Biochemist: What surface does this nanobody cover on its target, a response regulator receiver domain-containing protein from Alphaproteobacteria?

Structural biologist: It covers parts of two helices, a strand and nearby loops, a largely hydrophobic patch with charged residues around it. All structures and binding effects here are computed, and only experiments could confirm them.

Biochemist: The target sequence is: MKQQLVSIVEDDRFFRESMERLLRSLGYKVHAFPSASQFLSSPHLGETACLIADVNMPGMTGLALYKQLVDTGRRIPTILVTAFPNDIDRARALADGVVLYLAKPVDHSTLTQCLSEILAP

The starting nanobody is: EVQLVESGGGLVQPGGSLRLSCAASGSISRILKKAWYRQAPGKGRELVAGILSFGTTNYADSVKGRFTISRDNAKNTLYLQMNSLRPEDTAVYYCAFFGYDESAGGWIYYWGQGTLVTVSS

Structure prediction before any mutation:
């Protein structure tokens, strides 16, 4: 089985590194990026099987990143995470097709279940 | 070819109930999310209720406590029980599945044609 790539976009170094370690411990290939622009310019963008992105980032937000991917024809299963959840943003994200909108700290069991369904062989 | 066909819409008085059904045919490799969306005249499409393959449900705030999403995986059927209907629930209701399509080589949304629900005194 080819190991599938999870991309993490998160400006907070501590959360980014912690999530990276968790996902690698579950057996996934992981690329982590401190910004949406670095993710979008990555040569591995097209290999991303699942995106985990923080909503609140300097420059491009996670929701704006998702919309740009969809607008350019890339329907990547996407999980948005946020320290500042709100019902309006959640409703918009889910209406636009985001898979999950999760508050930080992220429930690891929900995340693991979702990833296993997205990344099933 | 994948097809989703909604049924159960109609005219109902305020306070009434309807049950929508969505029958799926064709072959989808993996289904991550099944959902009901609605669109009222002159408004954008909004998520009404969704259910992920691992059982997690989500509801629009405006329908919580009144609507219940459910599924019968053996029959490839998705349901929406709508109770205590209000005039503002008037919309075309759409069934949507988010699944992996082998011929497209990626994740796509499959949509039904919609069923009209009118709540009027």
């Amino acid at each position: 089985m080819k190991q599938q790539l999870v991309s993490i976009v998160e400006d907070d170094r501590f959360f980014r590194e912690s999530m990276e370690r968790l996902l690698r411990s579950l057996g996934y290939k992981v690329h982590a990026f401190p910004s949406a622009s670095q993710f979008l310019s990555s040569p591995h963008l097209g290999e991303t099987a699942c995106l985990i992105a923080d909503v609140n980032m300097p420059g491009m937000t996670g929701l704006a990143l998702y919309k740009q991917l969809v607008d350019t024809g890339r329907r990547i299963p996407t999980i948005l995470v946020t320290a500042f959840p709100n019902d309006i943003d959640r409703a918009r994200a889910l209406a636009d097709g985001v898979v999950l909108y999760l508050a930080k700290p992220v429930d690891h069991s929900t995340l693991t279940q979702c990833l296993s369904e997205i990344l099933a062989p | 070819e994948v097809q989703l066909v909604e049924s159960g819409g109609g005219l109902v008085q305020p306070g009434g109930s309807l049950r929508l059904s969505c029958a799926a045919s064709g072959s989808i490799s993996r289904i991550l999310k099944k959902a009901w969306y609605r669109q009222a005249p002159g408004k954008g499409r909004e998520l009404v209720a969704g259910i992920l393959s691992f059982g997690t449900t989500n509801y629009a705030d405006s329908v919580k406590g009144r609507f219940t999403i459910s599924r019968d995986n053996a029959k490839n059927t998705l349901y929406l029980q709508m109770n205590s209907l209000r005039p503002e629930d008037t919309a075309v209701y759409y069934c949507a599945f988010f699944g992996y399509d082998e011929s497209a080589g990626g994740w796509i949304y499959y949509w039904g044609q919609g069923t009209l629900v009118t709540v009027s005194s």

Numbering runs sequentially along each chain, with no antibody scheme. What does the replacement L52R in CDR2 do?

Structural biologist: It is predicted to bind far more weakly. The binder's Leu52 rests against the target's Leu100, whereas the arginine variant has no reliable pose. A long, charged side chain probably suits that nonpolar spot poorly.

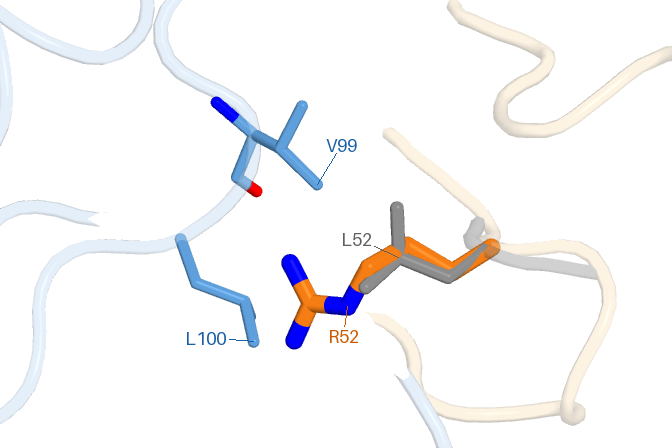
L52R is overlaid on the earlier pose near target Val99 and Leu100, with the old side chain gray, the new one orange and target residues blue. Each close-up shows one of several predicted models, with close polar atoms joined by dashes; the text goes by what most predictions agree on, which may be fewer bonds.

Biochemist: What about T56L+Y109W, in CDR2 and CDR3?

Structural biologist: This pair outperforms in silico and becomes the parent sequence. The binder's Thr56 has no steady contact, while leucine grazes the target's Leu100 and Thr110. Trp109, like the tyrosine before it, lies against target Gly97, and the binder's Lys33 gains a hydrogen bond to the backbone of target Val99. Extra nonpolar surface may help, but neither replacement can be credited alone.

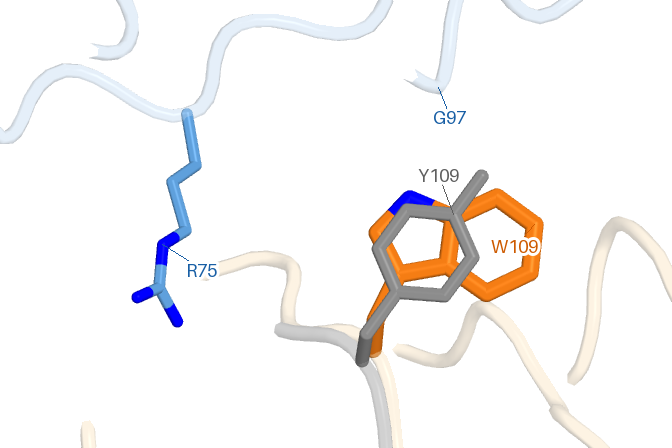
Y109W is shown with target Arg75 and Gly97.

Biochemist: How does L32F+L56Y fare, in CDR1 and CDR2?

Structural biologist: It is predicted to destabilize the complex. The binder's Leu32 touches target Val99 and Ile118, and phenylalanine extends that to Cys114 and Glu117. Tyr56 sits more fully on target Leu100 and Thr110, and binder Asp61 gains a salt bridge with target Arg90. These added contacts don't explain the loss, and the parent sequence stays.

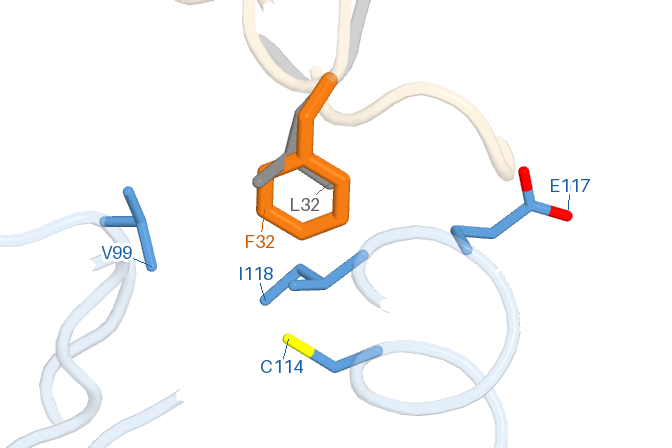
L32F is shown with target Val99, Cys114, Glu117 and Ile118.

Biochemist: And L52I+F54V, both in CDR2?

Structural biologist: That step underperforms badly in silico. Ile52 still meets the target's Leu100, but where the binder's Phe54 spans target Gln113, Cys114 and Glu117, valine reaches only Gln113. The hydrogen bond from binder Lys33 also shifts from the backbone of target Val99 to that of Val98. Lost coverage of the helix is a plausible cause, though branching at position 52 could matter too.

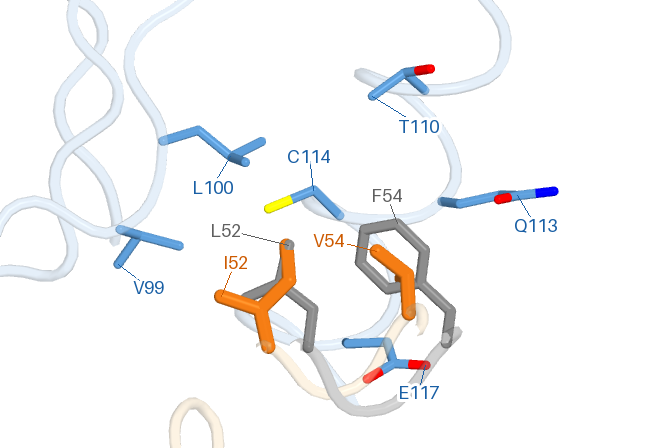
L52I and F54V are shown with target Val99, Leu100, Thr110, Gln113, Cys114 and Glu117.

Biochemist: What happens with R30E+F54M, in CDR1 and CDR2?

Structural biologist: Predicted binding is about unchanged, so the parent sequence stays. In the parent, the binder's Arg30 hydrogen-bonds to the backbone of target Ala120. The variant docks differently, with Glu30 forming a salt bridge to target Arg90, and Met54 lying on target Arg75, Pro77, Gly97 and Val99, away from the helix Phe54 covers. The tie therefore says little about whether these residues suit the original pose.

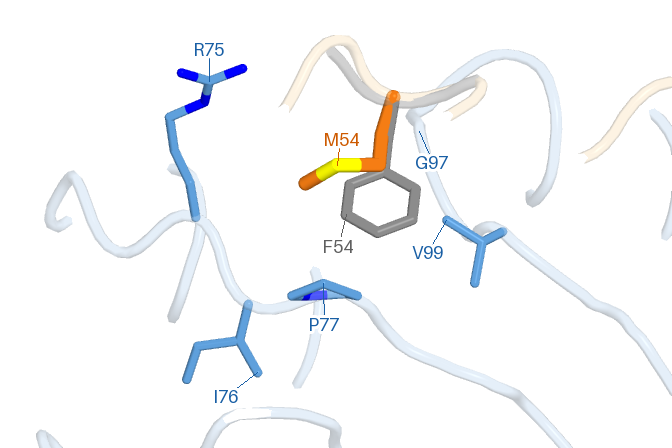
F54M is shown in superimposed models with target Arg75, Ile76, Pro77, Gly97 and Val99.

Biochemist: What is the result of L56Q+Y59K, within CDR2?

Structural biologist: Weaker binding is predicted. The binder's position 56 still only brushes target Leu100 and Thr110, and position 59 still skims Arg90, but binder Phe54 loses touch with target Glu117. Glutamine offers less nonpolar surface, and lysine brings a positive charge near an arginine, so either could contribute.

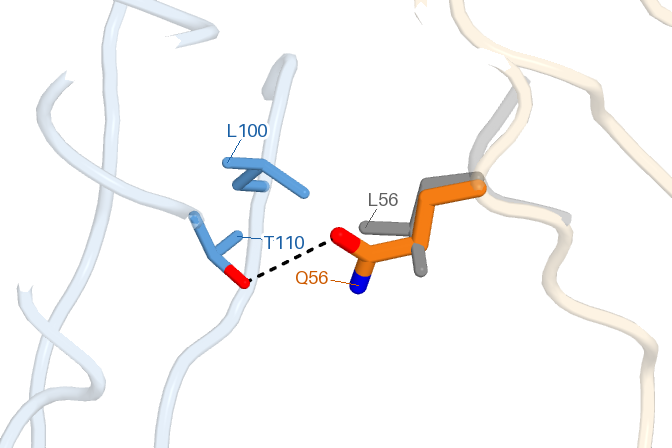
L56Q is shown with target Leu100 and Thr110.

Biochemist: Turning to CDR3, what does W107S do?

Structural biologist: It is predicted to destabilize the complex severely. The binder's Trp107 lies against the target's Pro77 and Ile118, and with serine no dependable pose emerges. A small polar side chain presumably cannot replace the broad ring covering those nonpolar residues.

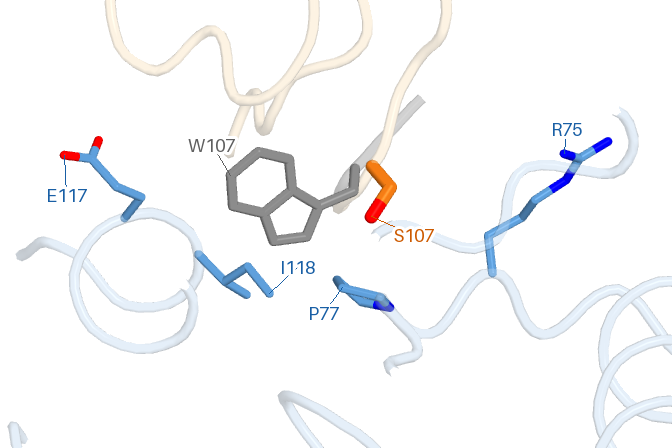
W107S is shown with target Arg75, Pro77, Glu117 and Ile118.

Biochemist: And the combination L32F+W107Y?

Structural biologist: It underperforms by a wide margin in silico. The binder's Tyr107 keeps the contacts with target Pro77 and Ile118 and hydrogen-bonds to the Ile118 backbone, while Phe32 again reaches Cys114 and Glu117. The contacts alone don't account for the drop. Both variants carrying Phe32 fall behind, but neither isolates it, so the smaller ring at 107 cannot take all the blame.

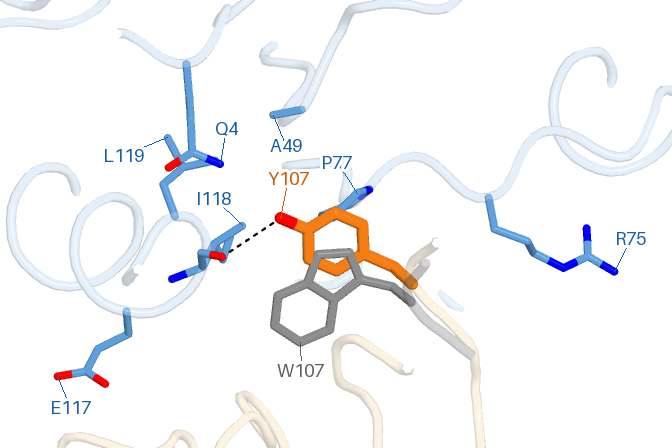
W107Y is shown with target Gln4, Ala49, Arg75, Pro77, Glu117, Ile118 and Leu119.

Biochemist: What about W107L alone?

Structural biologist: Much weaker binding is predicted. Tryptophan's packing on target Pro77 and Ile118 gives way to an uncertain pose. Since leucine is also nonpolar, hydrophobicity seems insufficient here. All the variants at 107 fit a preference for a large, flat ring.

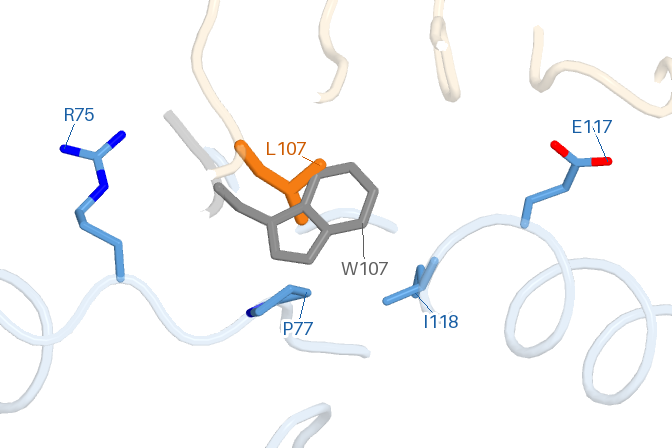
W107L is shown with target Arg75, Pro77, Glu117 and Ile118.

Biochemist: How does K33I in CDR1 compare?

Structural biologist: It is predicted to bind more tightly, and it joins the parent sequence. The binder's Lys33 hydrogen-bonds to the backbone of target Val99, whereas isoleucine packs against that residue. Binder Asn58 also gains a hydrogen bond to target Arg90. Nonpolar packing may be worth more than the lost bond, since holding a charge beside a hydrophobic patch costs favorable interactions with water.

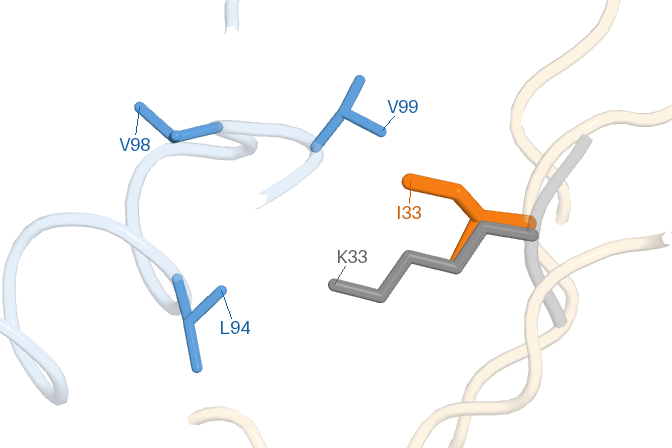
K33I is shown with target Leu94, Val98 and Val99.

Biochemist: What does F98Y+G106E do in CDR3?

Structural biologist: This step is predicted to stabilize the complex, and both replacements enter the parent sequence. The binder's Gly106 has no steady contact, but glutamate forms a salt bridge with the target's Arg75. Tyr98 keeps phenylalanine's contact with target Val99 while losing Pro77, and binder Arg30 now also packs against target Ala120. The charge pair is an appealing explanation, although no variant separates it from F98Y.

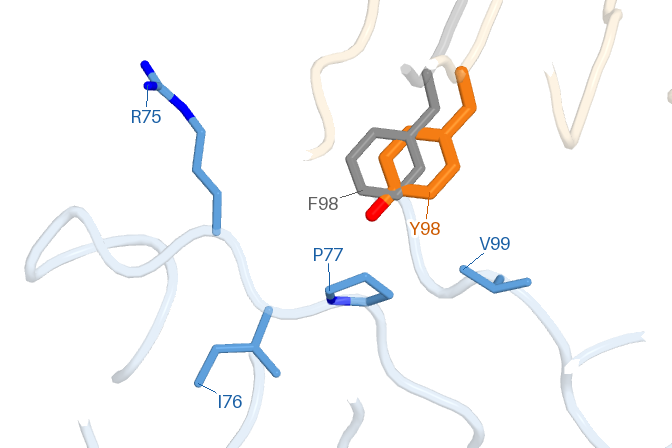
F98Y is shown with target Arg75, Ile76, Pro77 and Val99.

Biochemist: And R30W+F54S?

Structural biologist: The pair heavily underperforms in silico. In the parent sequence, the binder's Arg30 hydrogen-bonds to the backbone of target Ile118 and Ala120, and Phe54 covers Gln113 and Cys114. The variant settles elsewhere, with Trp30 on target Asp12 and Phe14, and Ser54 on Pro58. Both variants that replace Arg30 and Phe54 together change pose, suggesting that one or both help position the nanobody.

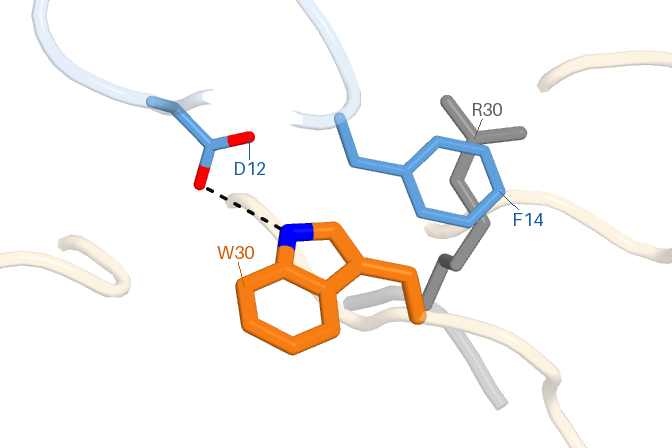
R30W is shown in superimposed models with target Asp12 and Phe14.

Biochemist: What does L32V do by itself?

Structural biologist: It is predicted to bind more weakly. The binder's Leu32 now touches target Val99, Glu117 and Ile118, and the shorter valine no longer reaches Val99. Binder Arg30 also stops packing against target Ala120. Leucine's length seems useful for spanning this patch.

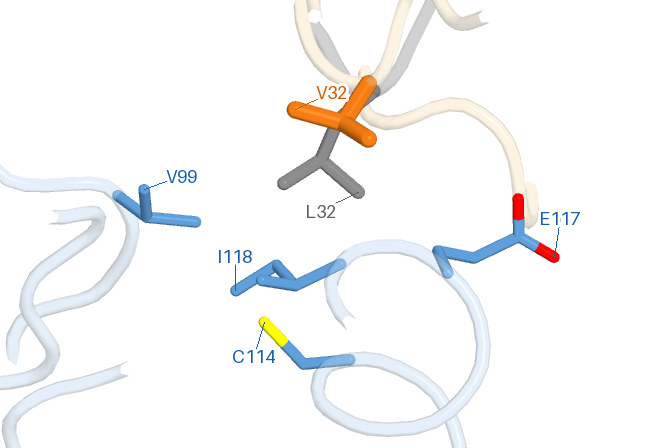
L32V is shown with target Val99, Cys114, Glu117 and Ile118.

Biochemist: How about I108W in CDR3?

Structural biologist: It performs about the same in silico and is not carried forward. The binder's Ile108 hardly reaches the target's Arg75, while tryptophan lies against it. Aromatic rings can pair well with arginine, but this added contact brings no evident benefit.

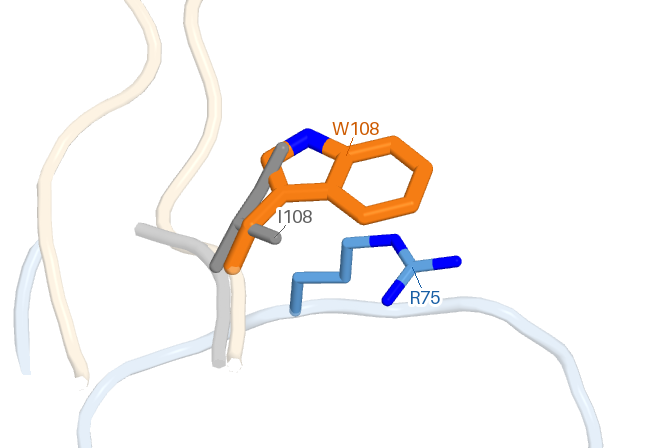
I108W is shown with target Arg75.

Biochemist: And L32N+I108D?

Structural biologist: A large destabilization of the complex is predicted. No trustworthy pose remains, so neither Leu32's packing nor any pairing of binder Asp108 with target Arg75 can be seen. Polar asparagine probably suits the target's Val99 and Ile118 poorly, although the aspartate may share responsibility.

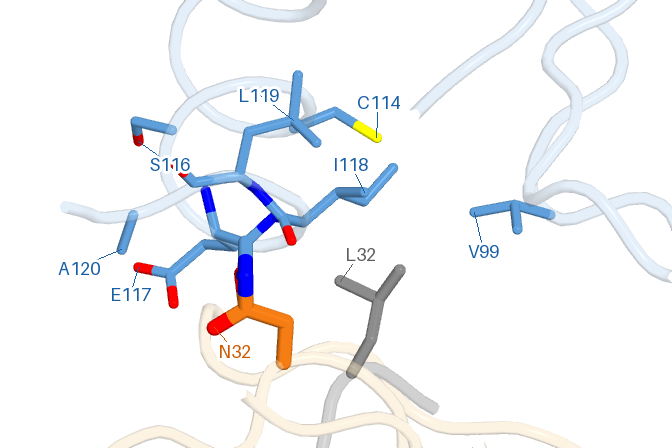
L32N is shown with target Val99, Cys114, Ser116, Glu117, Ile118, Leu119 and Ala120.

Biochemist: Which design comes out best overall?

Structural biologist: The one carrying K33I+T56L+F98Y+G106E+Y109W. It is predicted to bind far more tightly than the start, with a confidently modelled interface.

Its sequence is: EVQLVESGGGLVQPGGSLRLSCAASGSISRILIKAWYRQAPGKGRELVAGILSFGLTNYADSVKGRFTISRDNAKNTLYLQMNSLRPEDTAVYYCAFYGYDESAGEWIWYWGQGTLVTVSS

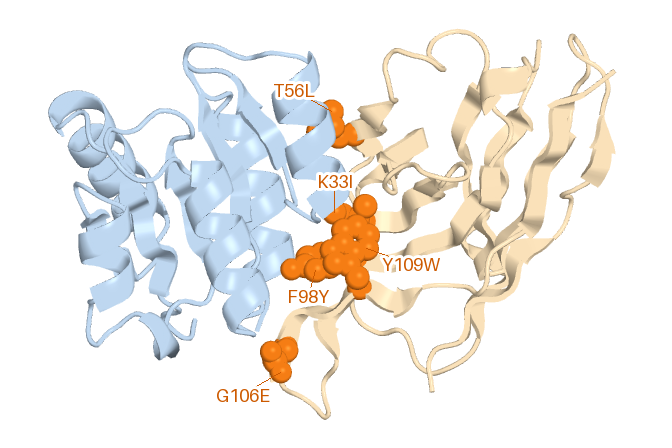
The final complex shows the target in pale blue and the binder in pale orange, with side chains that differ from the start as orange spheres.

Biochemist: So what does this target want from a binder?

Structural biologist: The predictions favor nonpolar coverage of the target's Pro77, Val99, Leu100 and Ile118. On the binder, that means a large ring at Trp107, medium aliphatic side chains at Leu32, Ile33 and Leu52, and probably an aromatic Phe54 against the helix. Leu56, Tyr98 and Trp109 are favored only as members of pairs. Framework residues Tyr37 and Leu47 contact target Leu94, though no step probes them.

Around that core, the favored design has polar partners: binder Arg30 for the backbone of target Ile118 and Ala120, Ser53 for Glu117, Asn58 for Arg90 and Glu106 for Arg75. The predictions argue against shrinking Trp107 or Leu32, putting charged or small polar side chains on the hydrophobic patch, and adding bulk merely to gain contacts.